# Side-chain swaps in a nanobody against an IclR-ED domain-containing protein

The target is a bacterial IclR-ED domain-containing protein.

Target sequence: MALYSRVGSVFPYLHAVSVGKVYLSLMSEEKRHQVIQKIGLPAITKYTITDPETLEAELMQTKTCCFGFEDQELREGVRRIADPIFNFSGKHVGCIGMSASIFNFDLKDKKKYGEMVANAARKTSADMGYQSNNGPA

Starting nanobody, numbered sequentially along its chain: QVQLAESGGGLVQPGGSLRLSCSASGGIDGIDIMGWYRQAPGKQRELVASIPLIGPPTTNYADSVKGRFTISRDNVEKRVYLEMNNLKPEDTAVYYCNALKKLEDYWGQGTQVTVSS

Predicted starting complex, target first:
């Protein structure tokens, strides 16, 4: 697992990376729209989400399930999961994520791995003093 | 704290050209993307063009300026330029430089562009 303390460490292609999807999902609707307008939705692979409505649905799923997921959207053959980390004041300060080849990460295991990364993120947030009783974001 | 300085605005006739420049200073490490917005009187601020400072220079333009405006960057100096060609009266606005750093927006003071016959 890897720690991502800021968005710049994962490229400006926020829509194509699991960490980027977490950041986008936690923004206000107005801020998210402005950021997406600014960065665009370029196709990086044939799996990249480039339709705004499809991306918005993905981000609502990300917010509801508490983890971001990317299925070969930045790099063919690679899947990634990310979950937010919060500090004692409830501020989003980074993510914990994992990456694996598609040969080591079957899609049927997405929820299992998602919950593993979510648990790691929750423990890290608790070590920072975050009160996690209210559920996601 | 990021500080942005615009230059190059002015008065121009329809069909004319202007080049805007924006330089960033103060805490410029970690700026992800820069761009230009504009605001005409009584209207909302709108994106004109943007360019990432990290990775490929994948530009994004408002439909109303495509083919007429070109954004470019100088990654070393954290500068961006907006070449504005074939200017129209509807391009009249205050143009603001913008930088996104750690998902926070930073804004310049703006430069007036007036396109008048």
């Amino acid at each position: 697992m890897a720690l991502y303390s800021r968005v710049g460490s994962v490229f400006p292609y926020l829509h194509a990376v699991s960490v980027g999807k977490v950041y986008l999902s936690l923004m206000s609707e107005e801020k998210r729209h402005q950021v997406i307008q600014k960065i665009g939705l370029p196709a990086i692979t044939k799996y990249t989400i480039t339709d705004p409505e499809t991306l918005e649905a993905e981000l609502m799923q990300t917010k509801t399930c508490c983890f971001g997921f990317e299925d070969q959207e930045l790099r063919e053959g690679v899947r990634r999961i990310a979950d937010p980390i919060f500090n004692f004041s409830g501020k989003h300060v980074g993510c914990i994520g994992m990456s694996a080849s598609i040969f080591n990460f079957d899609l049927k295991d997405k929820k299992k791995y998602g919950e593993m990364v979510a648990n790691a993120a929750r423990k890290t947030s608790a070590d920072m003093g975050y009160q996690s009783n209210n559920g996601p974001a | 704290q990021v500080q942005l300085a615009e230059s190059g605005g002015g008065l121009v006739q329809p069909g004319g050209s202007l080049r805007l420049s924006c330089s960033a200073s103060g805490g410029i490490d970690g700026i992800d993307i820069m761009g230009w917005y504009r605001q005409a009187p009584g209207k909302q601020r709108e994106l004109v063009a943007s360019i990432p400072l990290i990775g490929p220079p994948t530009t994004n333009y408002a439909d109303s300026v495509k083919g007429r405006f070109t954004i470019s960057r100088d990654n070393v100096e954290k500068r961006v330029y907006l070449e504005m060609n074939n200017l129209k009266p509807e391009d009249t606005a205050v143009y603001y430089c913008n930088a996104l750093k750690k998902l926070e927006d930073y804004w310049g003071q703006g430069t007036q562009v007036t396109v008048s016959s």

None of these binders has been made or assayed, so every structure and binding effect is a prediction.

## Nonpolar contacts of the CDR loops

The first mutant combines I33A in CDR1 with L103F in CDR3. Binder I33 rests against target K38 and I39, while L103 lies on target V7, Y23 and M27. The interface after these swaps is predicted to be far less stable, and the starting design remains the baseline, the best binder so far. No reliable binding pose emerges. Alanine may leave a gap, or phenylalanine may crowd the leucine's site.

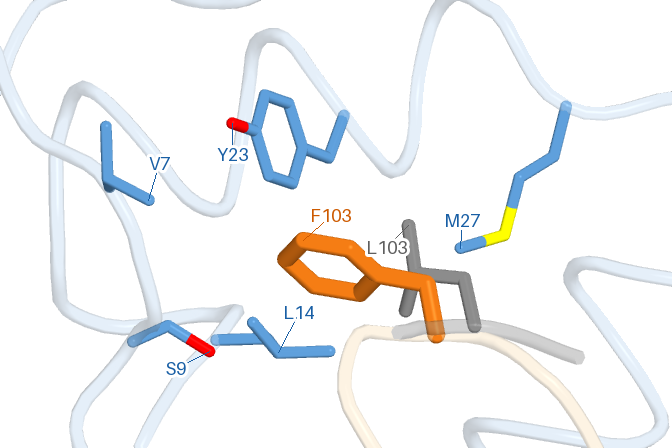
L103F beside target V7, Y23 and M27, with the old side chain gray, the new one orange and target residues blue. Only one of the repeated predictions is pictured each time, with dashes for its possible hydrogen bonds; the description keeps to bonds found in a majority of the models.

P52L replaces a CDR2 proline that touches target P12, and E104G removes a CDR3 glutamate with no steady partner. The pair is predicted to reduce affinity sharply and is dropped. The model cannot place this binder with confidence. Losing a proline and gaining a glycine could each loosen a loop.

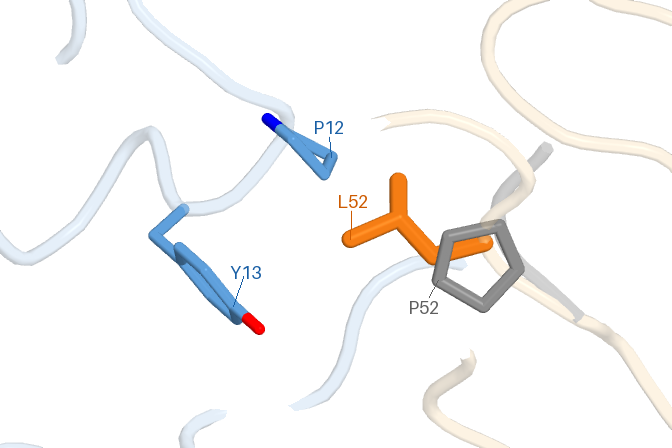
P52L near target P12 and Y13.

L100M alters a CDR3 leucine lying against target K38. This mutant is expected to bind more tightly and becomes the baseline. Methionine keeps K38 and also reaches target F11 and V35, although binder T58 loses target P42. The longer, unbranched side chain probably fits this nonpolar patch better.

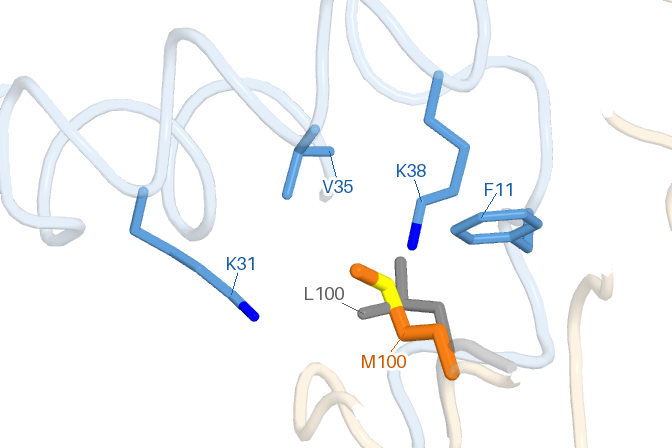
L100M among target F11, K31, V35 and K38.

## Around the target's K38

S50Y in CDR2 and N98Y in CDR3 replace two hydrogen-bonding partners of target K38, the serine bonding to its backbone. The modelled interface is much less stable, so the baseline stands. No dependable pose is found, perhaps because two bulky rings cannot fit where small polar groups sat.

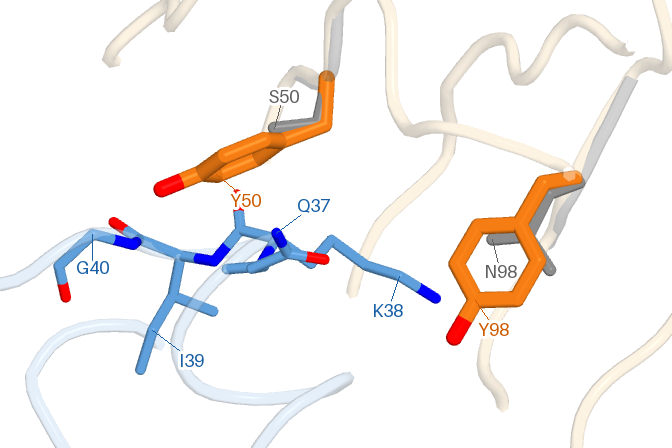
S50Y and N98Y near target Q37, K38, I39 and G40.

The next mutant carries I33K and I54M. In the baseline, binder I33 contacts target F11 and K38, and I54 in CDR2 only grazes target G8 and F11. The predicted loss of affinity is large, and neither swap is kept. The pose becomes uncertain. A positive charge beside target K38 is a plausible cause, though I33K is not tested alone.

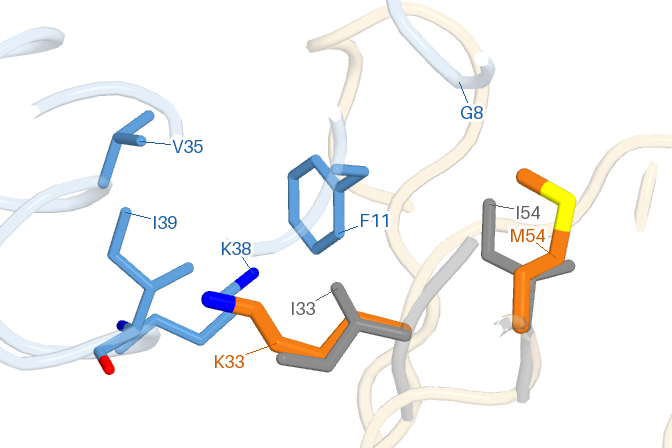
I33K and I54M near target G8, F11, K38 and I39.

N98Y then appears by itself, replacing the asparagine that hydrogen-bonds to target K38. It is expected to bind less tightly than the baseline and is discarded. Tyrosine leans on target K38 and I39 without that bond, and the pose shifts, moving binder D32 and I33 from target F11 toward P12. Packing apparently cannot replace the polar contact. The larger loss with S50Y present suggests that tyrosine at binder position 50 adds its own penalty.

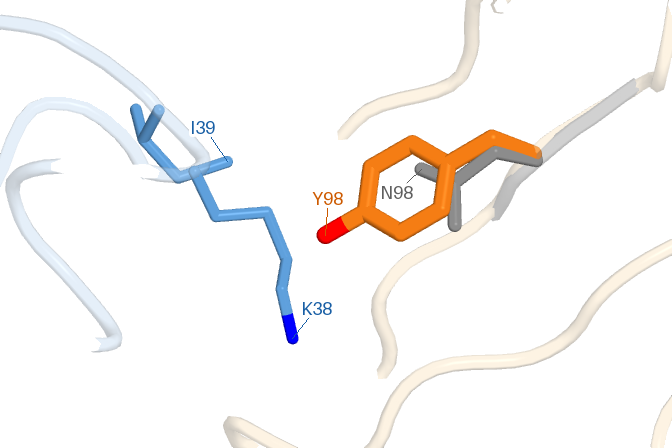
N98Y beside target K38 and I39.

M100Y and E104M both fall in CDR3, where M100 touches target F11, V35 and K38, and E104 brushes target K31. The resulting interface is predicted to be far less stable, leaving the baseline unchanged. No convincing pose forms. A rigid ring may fit poorly where methionine can bend, but the lost glutamate could also matter.

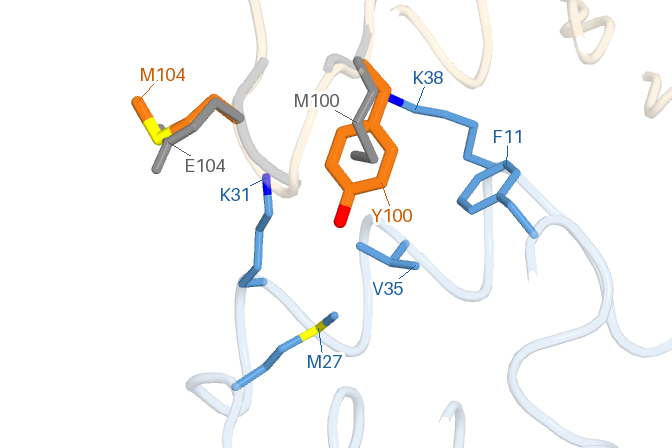
M100Y and E104M near target F11, K31, V35 and K38.

P52Q, N98V and K102R come together. Binder P52 sits on target P12, N98 bonds to target K38, and K102 in CDR3 hardly reaches target V7. The combination is computed to lower affinity greatly and is set aside. Its pose is unresolved. Valine's side chain cannot hydrogen-bond to K38, a likely cost that cannot be separated from the other swaps.

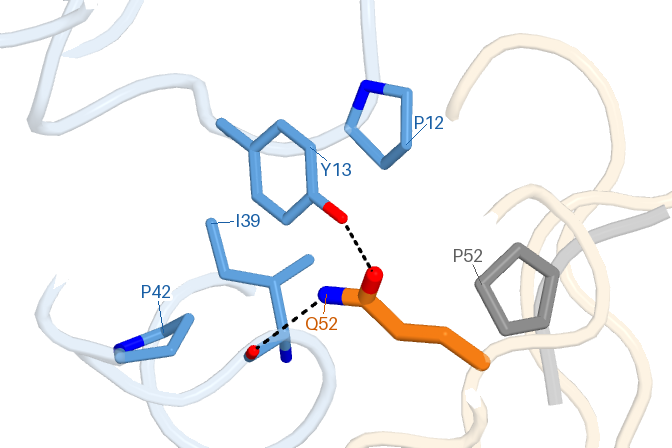
P52Q near target P12, Y13, I39 and P42.

## The target's V7–M27 patch and F11–Y13 loop

L103D puts aspartate in place of the binder leucine that lies on target V7, Y23 and M27 and bonds through its backbone to target K31. This mutant is expected to bind far less tightly, and leucine stays. The binder no longer has a credible pose. Pressing a carboxylate against a largely nonpolar surface probably costs both packing and hydration.

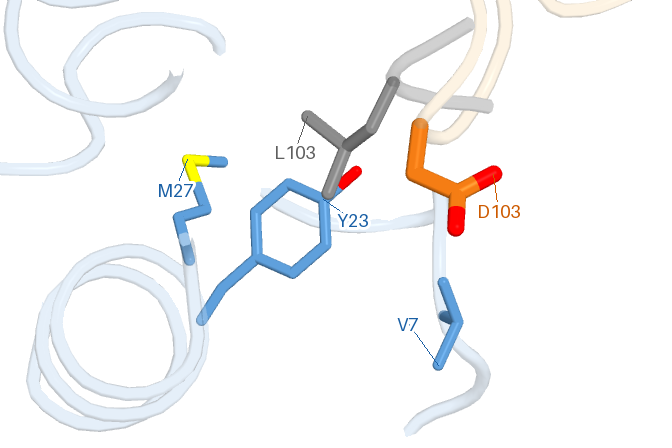
L103D beside target V7, Y23 and M27.

D32S changes a CDR1 aspartate resting on target F11, and T58I a CDR2 threonine that skims target Y13. The interface is predicted to be more stable, and both swaps join the baseline. In a shifted pose, S32 meets target P12, while I58 lies on target Y13 and P42. Binder I58 and P56 also form backbone hydrogen bonds with Y13. Less polar side chains may suit this ring-rich surface, though neither swap can be credited alone.

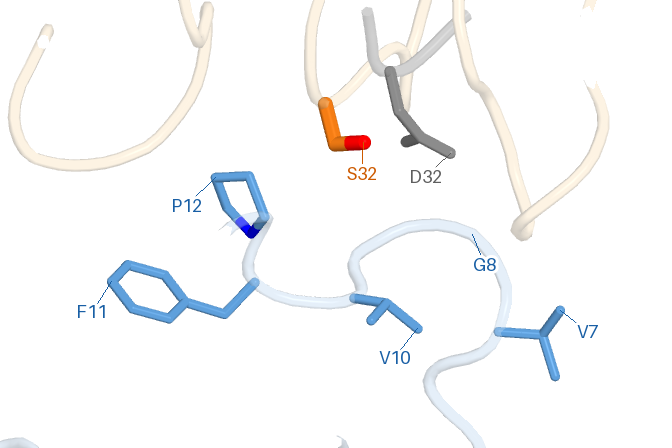
D32S near target V7, G8, V10, F11 and P12.

The following mutant carries P52W, I54K and K102E. At this stage binder P52 touches target P12 and Y13, I54 touches P12, and K102 touches target V7 and G8. The set is predicted to enhance affinity, and all three are carried forward. W52 spans target P12, Y13 and P42 and hydrogen-bonds to the backbone of target I39, although the backbone bonds to Y13 disappear. K54 and E102 keep their predecessors' contacts. The broad indole may explain the gain, but glutamate could also help, since the starting K102 lay near the like charge of target R6.

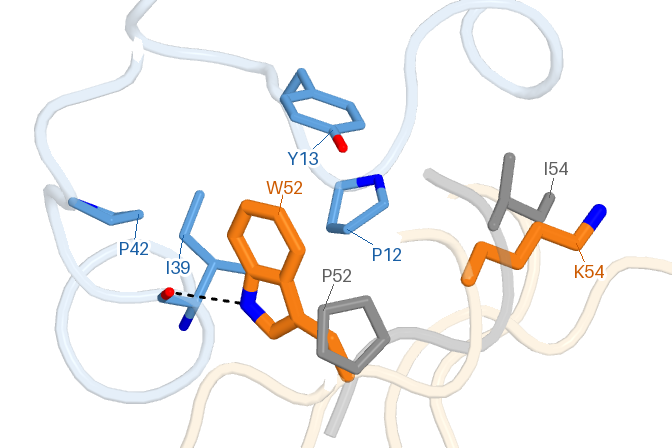
P52W and I54K near target P12, Y13, I39 and P42.

P56Y, M100K and L103Y are made together. Binder P56 in CDR2 grazes target Y13, M100 contacts target F11 and K38, and L103 now nestles among target V7, F11, Y23, M27 and V35. Binding is expected to be much weaker, so the baseline holds. No trustworthy pose results. Lysine may repel target K38, and tyrosine may overfill the site of L103.

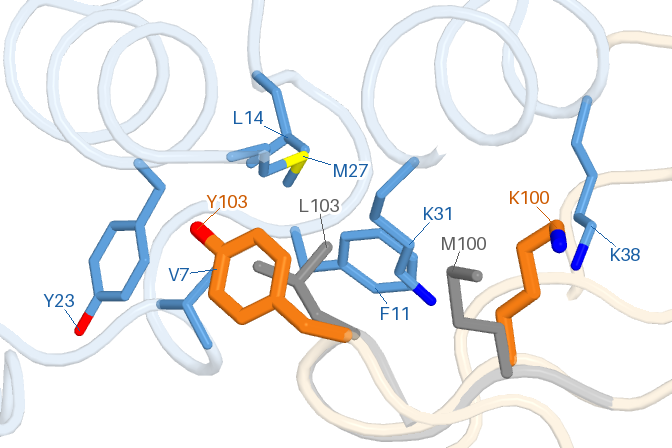
M100K and L103Y among target V7, F11, Y23, M27 and K38.

S32D, I58T and M100L restore starting residues. Binder S32 currently touches target F11 and P12, I58 touches target P42, and M100 touches F11 and K38. The modelled interface is far less stable, and the reversions are not kept. D32 and L100 make only glancing contacts, T58 has no steady partner, and binder I33 and L103 lose target F11. The earlier swaps therefore seem to support the surrounding packing as a group.

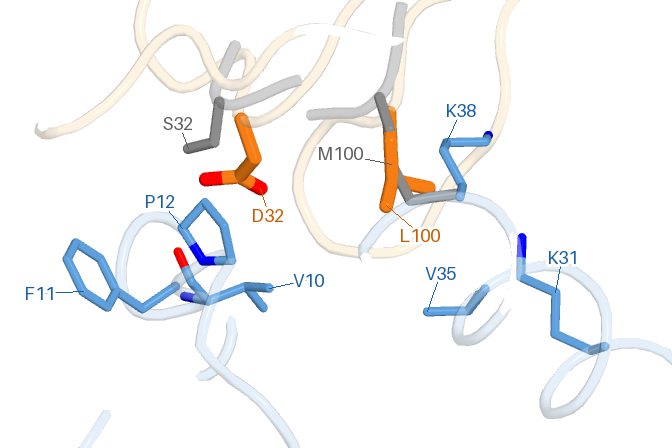
S32D and M100L near target F11, P12, K31 and K38.

## CDR2 and the target's P12, I39 and P42

W52Y exchanges the binder tryptophan that covers target P12, Y13 and P42 and bonds to the I39 backbone. The swap is predicted to reduce affinity, so tryptophan remains. Tyrosine bonds to the backbones of both target P12 and I39 but misses P42, and binder I33 and M100 lose target F11. The added hydrogen bond apparently does not repay the lost packing.

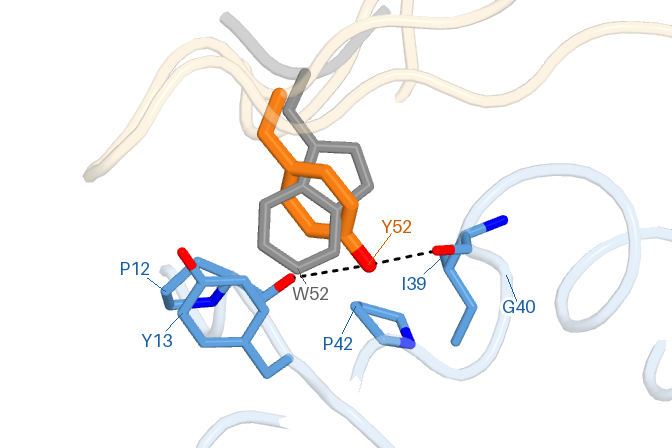
W52Y among target P12, Y13, I39 and P42.

W52F alters the same position, together with I33V and D105E. Binder I33 contacts target F11, K38 and I39, while D105 in CDR3 forms salt bridges with target K31 and K38. This mutant is expected to bind less tightly and does not replace the baseline. E105 preserves the salt bridges, but V33 trades F11 and I39 for target P12. F52 reaches target P42 yet lacks a donor for the I39 backbone. Either of these smaller side chains could account for the decline.

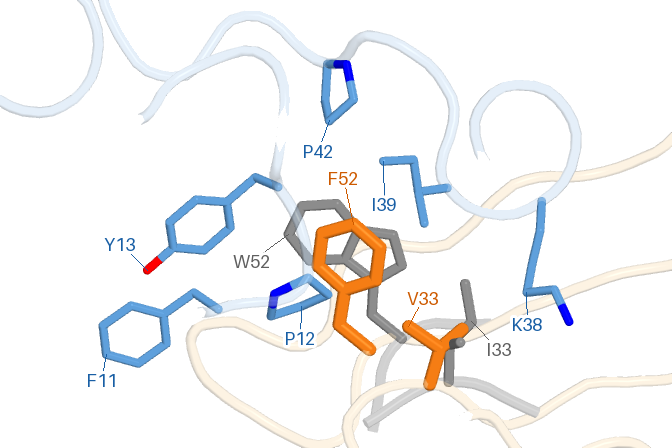
W52F and I33V near target F11, P12, K38, I39 and P42.

S50D, K54H and P56G all lie in CDR2. S50 bonds to the backbone of target K38, K54 rests on target P12, and P56 brushes target Y13. The predicted interface is much less stable, and the baseline is retained. The model finds no settled pose. Aspartate may be a poor partner for a backbone carbonyl, and glycine may slacken the loop.

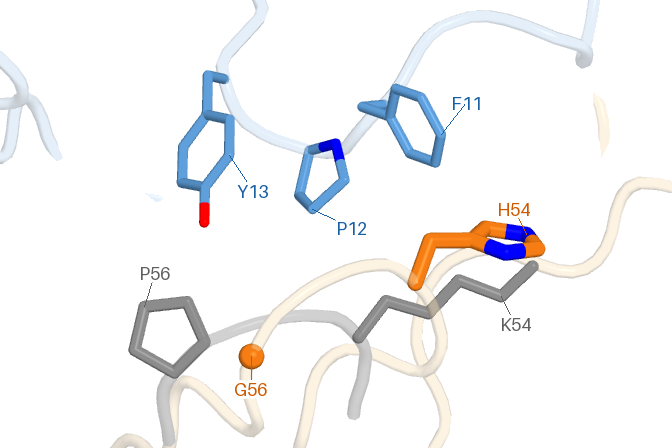
K54H and P56G near target F11, P12 and Y13.

K54G and P56W revisit the binder residues beside target P12 and Y13, while E102L replaces the glutamate on target V7 and G8. Together they are predicted to cut affinity severely and are discarded. G54 loses steady contact, W56 still only skims Y13, and L102 keeps just G8. Binder W52 also loses target P42, and S32 and I33 lose target F11, suggesting that the disturbance spreads beyond the swapped positions.

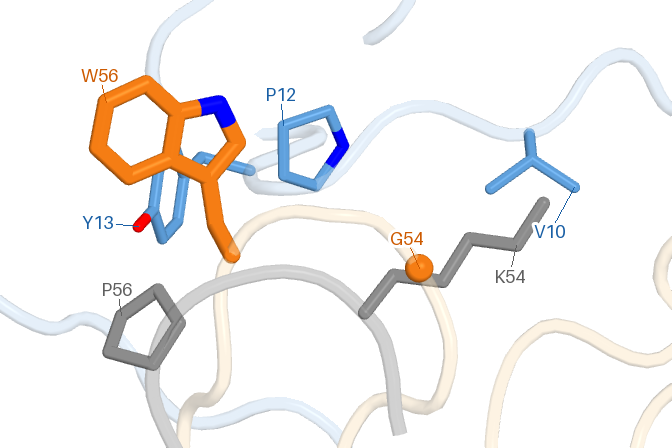
K54G and P56W near target V10, P12 and Y13.

## What the target wants from a binder

The best design carries D32S, P52W, I54K, T58I, L100M and K102E. It has a confidently modelled interface and is predicted to bind far better than the starting nanobody.

Final sequence: QVQLAESGGGLVQPGGSLRLSCSASGGIDGISIMGWYRQAPGKQRELVASIWLKGPPITNYADSVKGRFTISRDNVEKRVYLEMNNLKPEDTAVYYCNAMKELEDYWGQGTQVTVSS

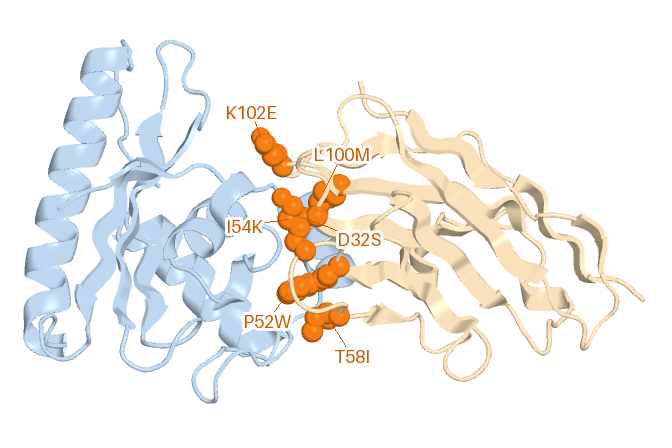
The whole final complex, with the target pale blue, the binder pale orange and the side chains that differ from the start as orange spheres.

The predictions favor small polar partners and an acid around target K38. Binder S50 and framework N60 bond to its backbone, N98 also hydrogen-bonds to it, and D105 pairs with both K38 and target K31. Framework Y37 and L47 rest on target K38 and Q37, respectively.

The nonpolar surface around target F11 appears to prefer aliphatic side chains: isoleucine at binder position 33, methionine at 100 and leucine at 103. Tryptophan is favored at 52, probably because it both reaches target P42 and bonds to the I39 backbone. Binder S32, K54, I58 and E102 complete the interface, though their benefits are seen only in combination.

The predictions most directly discourage aspartate at binder position 103 and tyrosine at 98 or 52. With less certainty, because other swaps accompany them, they also argue against lysine at 33 or 100, aromatic rings at 50, 100 or 103, and glycine at 54 or 56.